The site on this target, a PBS lyase HEAT domain repeat-containing protein from Methanobacterium, posed a mixed chemical problem. Its helices presented leucines and isoleucines, which favor burial, right beside lysines, an asparagine and an aspartate, which need water or polar partners. A nanobody had to cover the first group without stranding the second.

Target sequence: MEMDEKDVAGLIENLNDPDWDVRNYIADILVKIGEPAINPLIKALKNDDLDIRMEAARVLGRIGNKKALTPLIGALKDEDVNFRKQAASAINKIIDKGTVPK

Starting nanobody: QVQLQESGGGSVQAGGSLRLSCVASGSTSNIILTDWYRQAPGKQRELVAGILINGVTRYGDFVKGRFTISRDNAKNTVYLQMDSLKPEDTAVYYCAAIVLLSDDDYETYWGHGTQVTVSS

Predicted complex (target, then binder):
């Protein structure tokens, strides 16, 4: 799937949709896009909208690419406790994909 | 770059308690996550508990409130308090430190393990 940066940004701006099914559908698309979505999602960790920050962290954890690790560690300092917990969950998912013991 | 030493293992009766310690030395300032894992004979290593640099903790589903992970930054030590121990908790317990590298990468360092044996 080829997407330009503008198309990915549009998907991210809709991660706060009030309908759970719509949010999940958009998140699933972003996960399938993978690598091209990572930098836009990292930017979204600083979005003014808490719901977008929360969903960006969740999607980055689902993608599982270590490129998001340093920005997510920065998100552990956010004022919102729920976003800090989501960032921690994403960090754990990224690490688990790389370090699961036999 | 990072060395981990576990201690505190031993033999206890079911229902007993143990406190494991993981002392980190070397280049410890970039540790972002310290985990405890366990491995019983013939089984895969499984997560017991973890503590992130900001203090957020996580536990394996089997823990069910019986274990508590904590950290003393002054001593570079992570603890695992294990209460209400069961025979199925018998395993070698390993400390793992996840160290952030200067790029978008990380490295995992493992301790040598400490044996925990719970008799019925």
């Amino acid at each position: 799937m080829e997407m330009d940066e503008k198309d990915v940004a549009g998907l991210i701006e809709n991660l706060n949709d009030p309908d759970w099914d719509v949010r999940n559908y958009i998140a699933d698309i972003l996960v399938k896009i993978g690598e091209p979505a990572i930098n836009p999602l990292i930017k979204a960790l600083k979005n003014d909208d808490l719901d977008i920050r929360m969903e960006a962290a969740r999607v980055l954890g689902r993608i599982g690419n270590k490129k998001a690790l340093t920005p997510l560690i920065g998100a552990l300092k956010d004022e919102d406790v729920n976003f800090r917990k989501q960032a921690a969950s994403a960090i754990n998912k990224i690490i688990d994909k790389g370090t699961v013991p036999k | 770059q990072v060395q981990l030493q576990e201690s505190g293992g031993g033999s206890v009766q079911a229902g007993g308690s143990l406190r494991l310690s993981c002392v980190a030395s070397g280049s410890t300032s970039n540790i972002i996550l310290t985990d405890w894992y366990r491995q019983a004979p013939g089984k895969q290593r499984e997560l017991v508990a973890g503590i992130l640099i900001n203090g957020v903790t996580r536990y394996g589903d089997f823990v069910k409130g019986r274990f508590t992970i904590s950290r003393d930054n002054a001593k570079n030590t992570v603890y695992l308090q294990m209460d209400s121990l069961k025979p199925e908790d018998t395993a070698v317990y390993y400390c793992a430190a996840i160290v952030l590298l200067s790029d978008d990468d990380y490295e995992t360092y493992w301790g040598h393990g400490t044996q925990v044996t719970v008799s019925s």

Residues are numbered sequentially along each chain, without an antibody numbering scheme, and every mutation was in the nanobody. All structures and binding changes came from a prediction model's assessment of each variant's interface, and none was measured.

## Round 1: positions 58 and 106

R58->P + Y106->F altered two loops. In CDR2, R58 had packed against and hydrogen-bonded to target N92 and formed a salt bridge with target D96. In CDR3, Y106 had rested on target L69 and I95, with a hydrogen bond to the I95 backbone.

The pair underperformed badly in silico, and the model could not place the nanobody reliably. Proline removes the charge and constrains the backbone, while phenylalanine lacks the hydroxyl, but this round could not separate their effects.

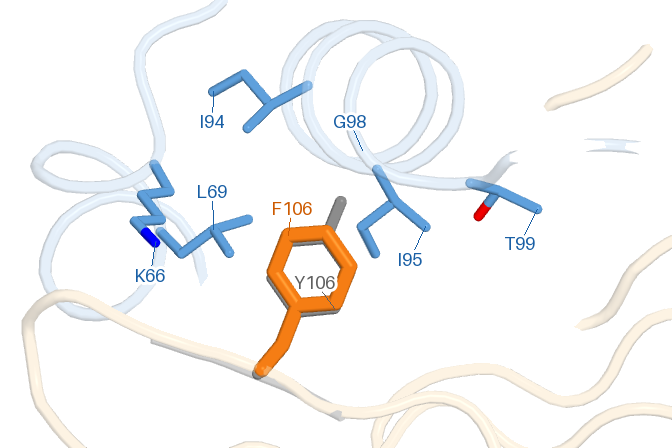
Y106->F beside target K66, L69, I95 and G98, with the old side chain gray, the new one orange and target residues blue. In every panel, a dashed line is a polar contact in that particular model; the text goes by what most predictions agree on, which may be fewer bonds.

## Round 2: position 58

R58->S changed only the arginine that engaged target N92 and D96.

This variant came out far behind in the prediction, with no dependable binding geometry. Serine is short and neutral, so it probably could not replace arginine's reach or charge. Losing R58 could therefore have been enough to explain round 1.

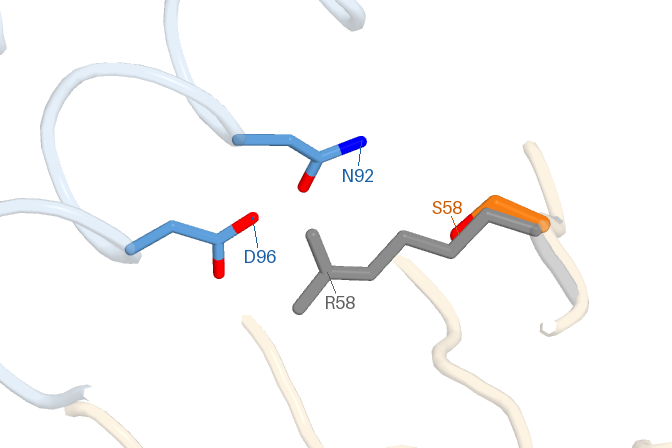
R58->S near target N92 and D96, with the variant laid onto the earlier design's pose.

## Round 3: positions 32 and 105

I32->W + D105->N replaced a CDR1 isoleucine that touched target I73 and a CDR3 aspartate that packed and paired its charge with target K66.

By the model, binding became much less likely, and no trustworthy pose emerged. Tryptophan may have been too bulky, and asparagine cannot form a salt bridge. Either or both could have been responsible.

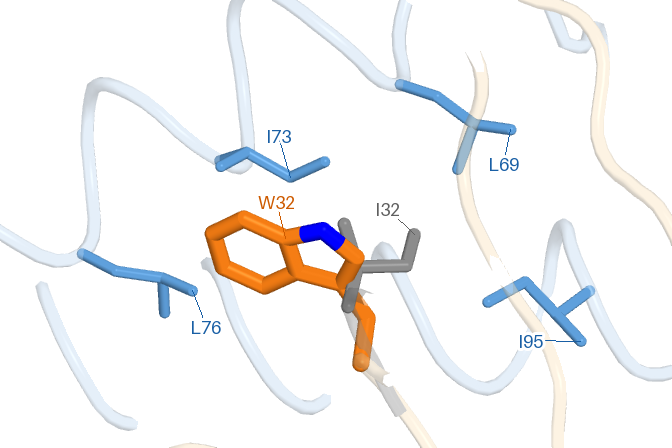
I32->W near target L69, I73, L76 and I95.

## Round 4: position 100

L100->I swapped a CDR3 leucine lying against target I73 for its isomer.

The prediction was essentially unchanged, so the starting sequence remained the working design. Isoleucine touched target L69 as well as I73. This hydrophobic patch seemed to accept either branching pattern.

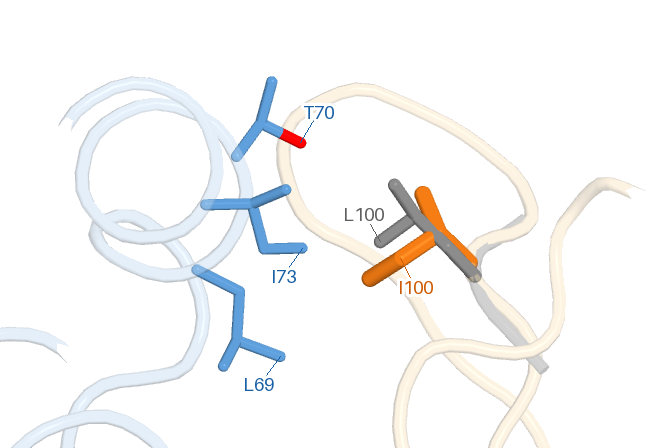
L100->I beside target L69, T70 and I73.

## Round 5: positions 52 and 104

L52->F + D104->G changed a CDR2 leucine on target A88 and a CDR3 aspartate that leaned on target K67.

The variant underperformed in silico. Phenylalanine reached target L76, A88 and I91, while glycine only grazed target K66. The nanobody shifted and its framework R45 picked up target V100, but V56 left target A88, and both the R58 salt bridge and the Y106 hydrogen bond disappeared. Those losses probably outweighed the added packing, though either mutation could have caused the shift.

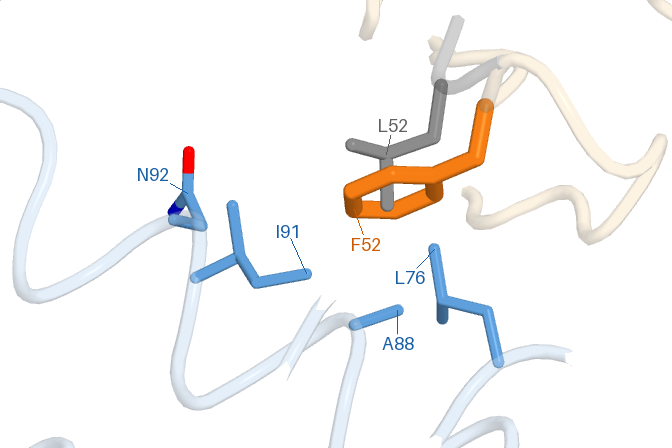
L52->F among target L76, A88, I91 and N92.

## Round 6: positions 32 and 98

I32->Y + I98->V changed the CDR1 contact with target I73 and a CDR3 isoleucine that sat against target I95.

The combination fell far behind in the prediction and gave no reliable complex. It was the second large loss involving an aromatic ring at position 32, which suggested limited room there, although both came with another mutation.

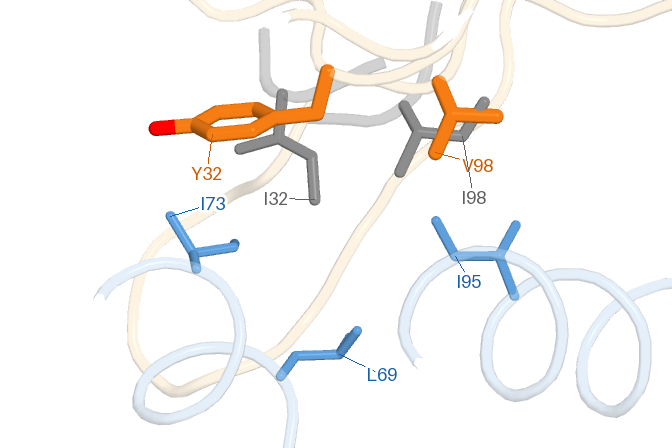
I32->Y + I98->V near target L69, I73 and I95.

## Round 7: position 105

D105->E lengthened the acid that packed and formed a salt bridge with target K66.

The model rated it about as likely to bind as the working design, which was retained. Glutamate kept the salt bridge without the packing. Lysine is flexible and could plausibly meet an acid of either length.

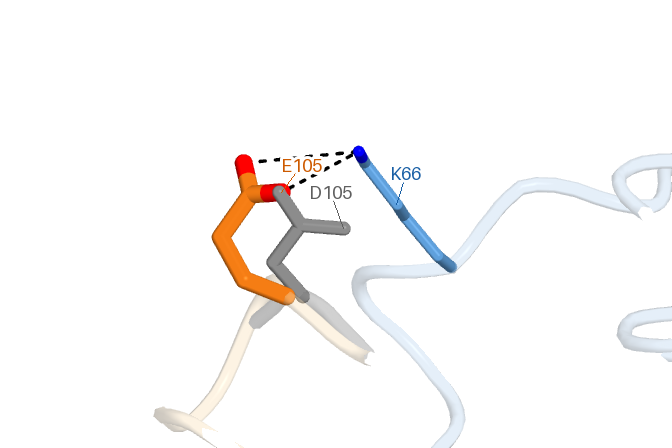
D105->E beside target K66.

## Round 8: position 106

Y106->L replaced the tyrosine that covered target L69 and I95 and hydrogen-bonded to the I95 backbone.

It finished level in silico and was not adopted. Leucine touched target K66, L69 and I95 without the hydrogen bond. Elsewhere, I32 gained target I95 and L52 gained target I91, while R58 stopped packing against target N92 and L100 left target I73. Hydrophobic coverage apparently mattered more at position 106 than the ring or its hydroxyl.

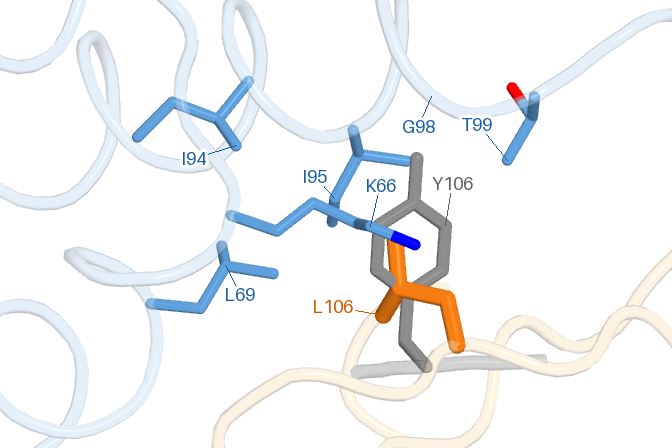
Y106->L beside target K66, L69, I95 and G98.

## Round 9: position 98

I98->V, now alone, trimmed one carbon from a side chain resting on target I95.

It came out ahead in the prediction and became the working design. Valine still touched I95, and Y106 lost its hydrogen bond to that residue's backbone, so the contacts did not explain the gain. A smaller side chain may simply have fitted more comfortably. The result also pointed to I32->Y as the likelier problem in round 6.

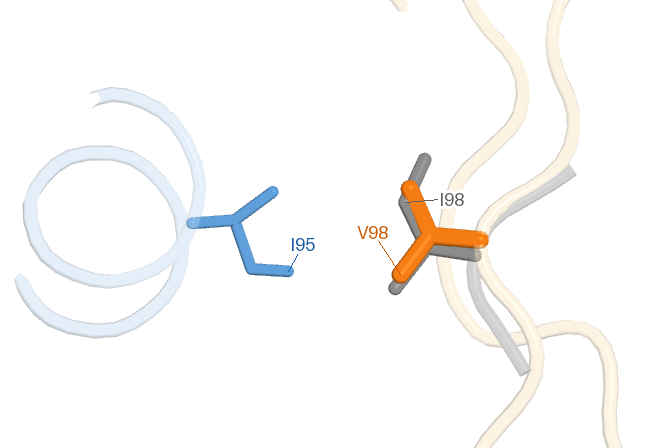
I98->V beside target I95.

## Round 10: position 52

L52->F was tested by itself on the V98 design, where the leucine lay against target A88.

The model judged this variant less likely to bind. Phenylalanine kept A88 and added target I91, so, as in round 5, wider contact brought no benefit. A rigid ring may have suited this helix surface less well than leucine did.

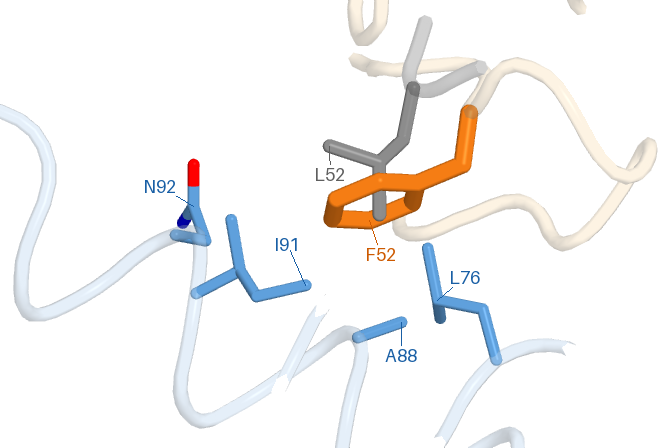
L52->F near target L76, A88, I91 and N92.

## Round 11: position 98

V98->M put a longer, flexible side chain where valine met target I95.

Methionine underperformed by a wide margin in silico, although it still touched I95. With valine ahead of isoleucine and methionine far behind valine, the likely preference was for a compact, beta-branched residue. The contacts alone did not distinguish the three.

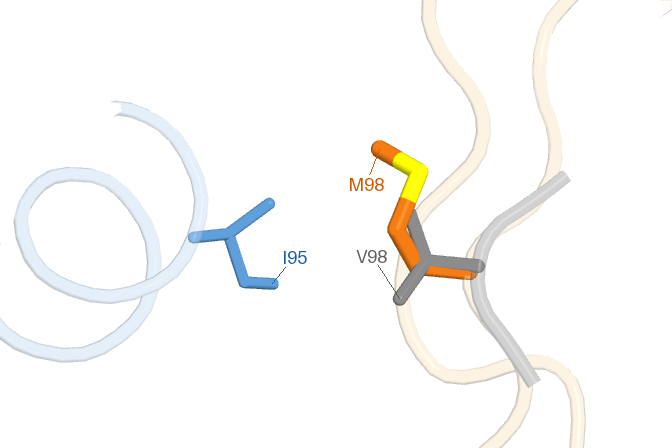
V98->M beside target I95.

## Round 12: positions 33 and 108

L33->Q + T108->Y changed a CDR1 leucine that only brushed target N92 and I95 in the working design, and a CDR3 threonine with no consistent target contact.

The pair came out behind in the prediction. Glutamine remained just as loosely engaged, tyrosine packed against target I95, and Y106 recovered its hydrogen bond. These additions did not account for the decline, and neither mutation could be singled out.

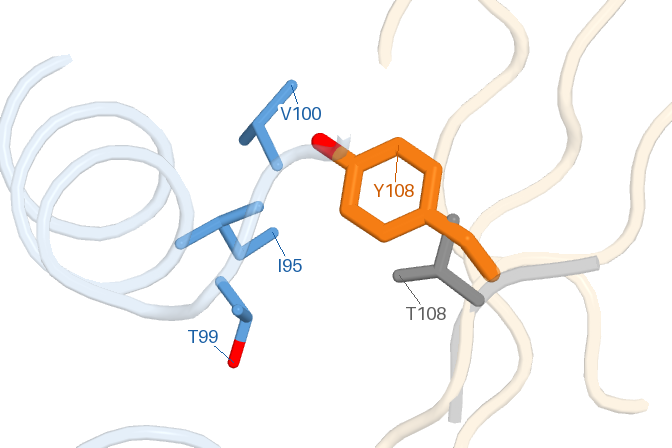
T108->Y near target I95, T99 and V100.

## Round 13: position 33

L33->R placed a long, positively charged side chain where leucine had skimmed target N92 and I95.

The variant outperformed the working design in silico and replaced it, carrying R33 forward with V98. Arginine hydrogen-bonded to target N92, packed against I95 and formed a salt bridge with D96, and the Y106 hydrogen bond returned. It probably suited this boundary because its aliphatic stem could cover the isoleucine while its charged tip reached the polar residues.

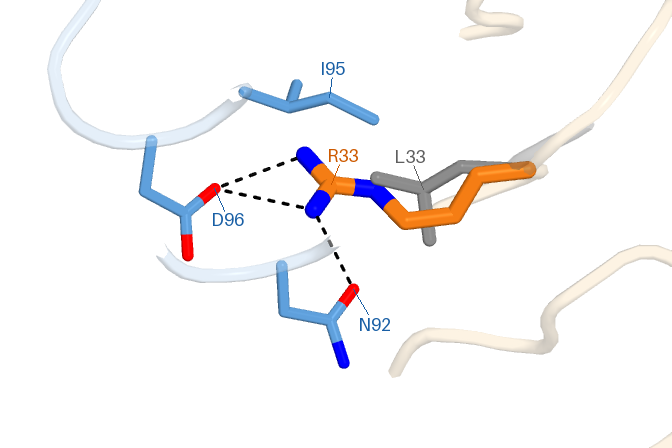
L33->R beside target N92, I95 and D96.

## Round 14: position 33

R33->H exchanged the arginine spanning target N92, I95 and D96 for a shorter, mostly neutral ring.

Binding was much less likely by the model. Histidine kept the N92 hydrogen bond and the I95 packing but lost the D96 salt bridge, and Y106 lost both its contacts with target I95. A polar group alone seemed insufficient, which suggested that arginine's charge and reach mattered.

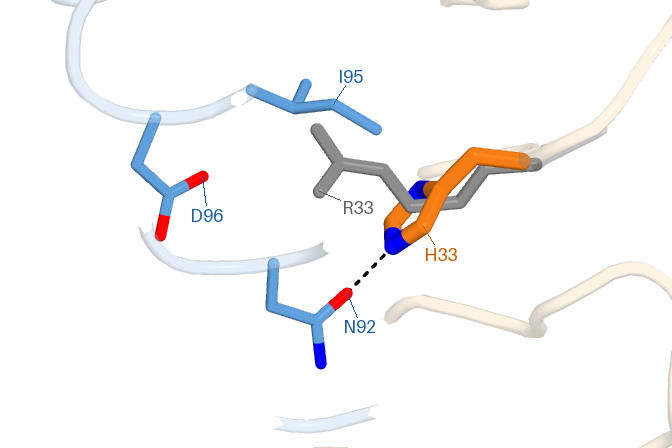
R33->H beside target N92, I95 and D96.

## Round 15: positions 56 and 106

V56->T + Y106->F changed a CDR2 valine on target A88 and the tyrosine that packed against target L69 and I95 and hydrogen-bonded to the I95 backbone.

Together they came out ahead in the prediction, and both entered the working design. Threonine, similar in shape to valine, kept the A88 contact. Phenylalanine gave up the hydrogen bond but covered target L69, I95 and G98. That agreed with round 8, where the hydroxyl appeared dispensable, although the gain could not be assigned to either mutation.

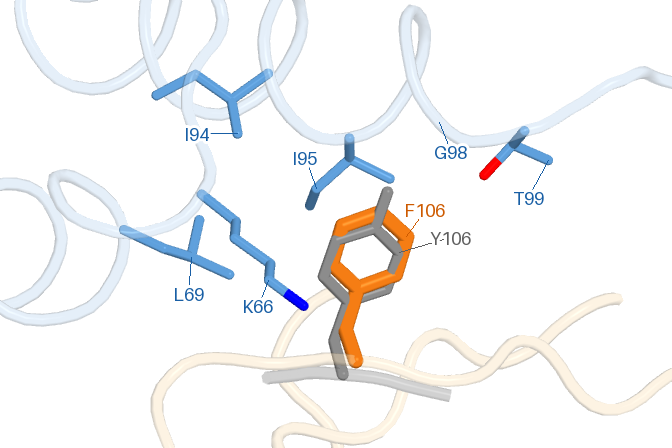
Y106->F beside target K66, L69, I95 and G98.

## Round 16: positions 32 and 52

I32->Q + L52->F replaced an isoleucine that by then touched target L69, I73 and I95, along with the leucine on target A88.

The variant underperformed severely in silico, leaving the model without a credible pose. L52->F had already been unfavorable alone, and placing a polar amide against three hydrophobic side chains plausibly added to the cost.

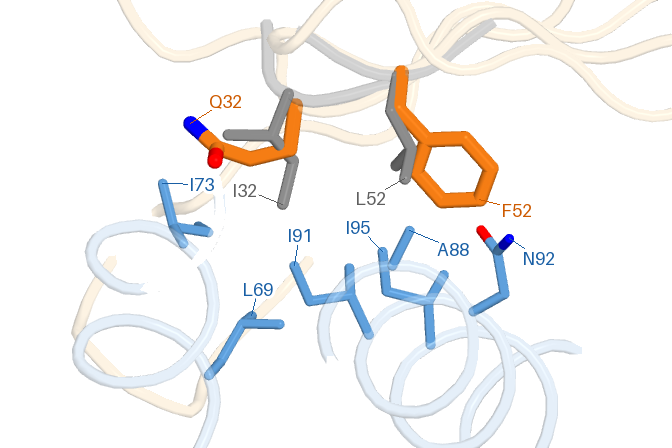
I32->Q + L52->F near target L69, I73, A88, I91 and I95, with the variant laid onto the earlier design's pose.

## What the predictions favored

The best design came from round 15 and carried L33->R + V56->T + I98->V + Y106->F. It came out far ahead of the starting nanobody in the prediction, with a confidently modelled interface.

Final nanobody: QVQLQESGGGSVQAGGSLRLSCVASGSTSNIIRTDWYRQAPGKQRELVAGILINGTTRYGDFVKGRFTISRDNAKNTVYLQMDSLKPEDTAVYYCAAVVLLSDDDFETYWGHGTQVTVSS

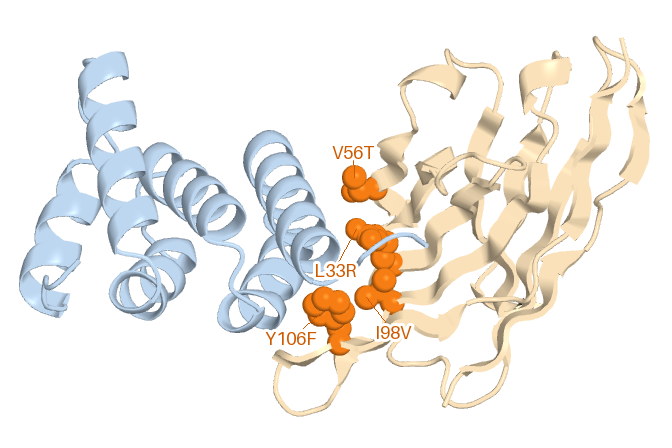
The whole final complex, with the target pale blue, the nanobody pale orange and the side chains that differ from the start as orange spheres.

The predictions favored hydrophobic side chains of restrained size over target L69, I73 and I95. On the nanobody, that meant isoleucine at 32, valine at 98, leucine or isoleucine at 100, and a residue such as phenylalanine at 106. Against target A88, they favored leucine at 52 and accommodated valine or threonine at 56.

Around that patch, they favored complementary charges: arginines at nanobody positions 33 and 58 facing target N92 and D96, and an acid of either length at 105 facing target K66.

The changes to avoid, by the model, were replacing either arginine with a short neutral residue, methionine at 98 and phenylalanine at 52. Aromatic or polar replacements at 32 also looked risky, though they were only ever tried alongside another mutation.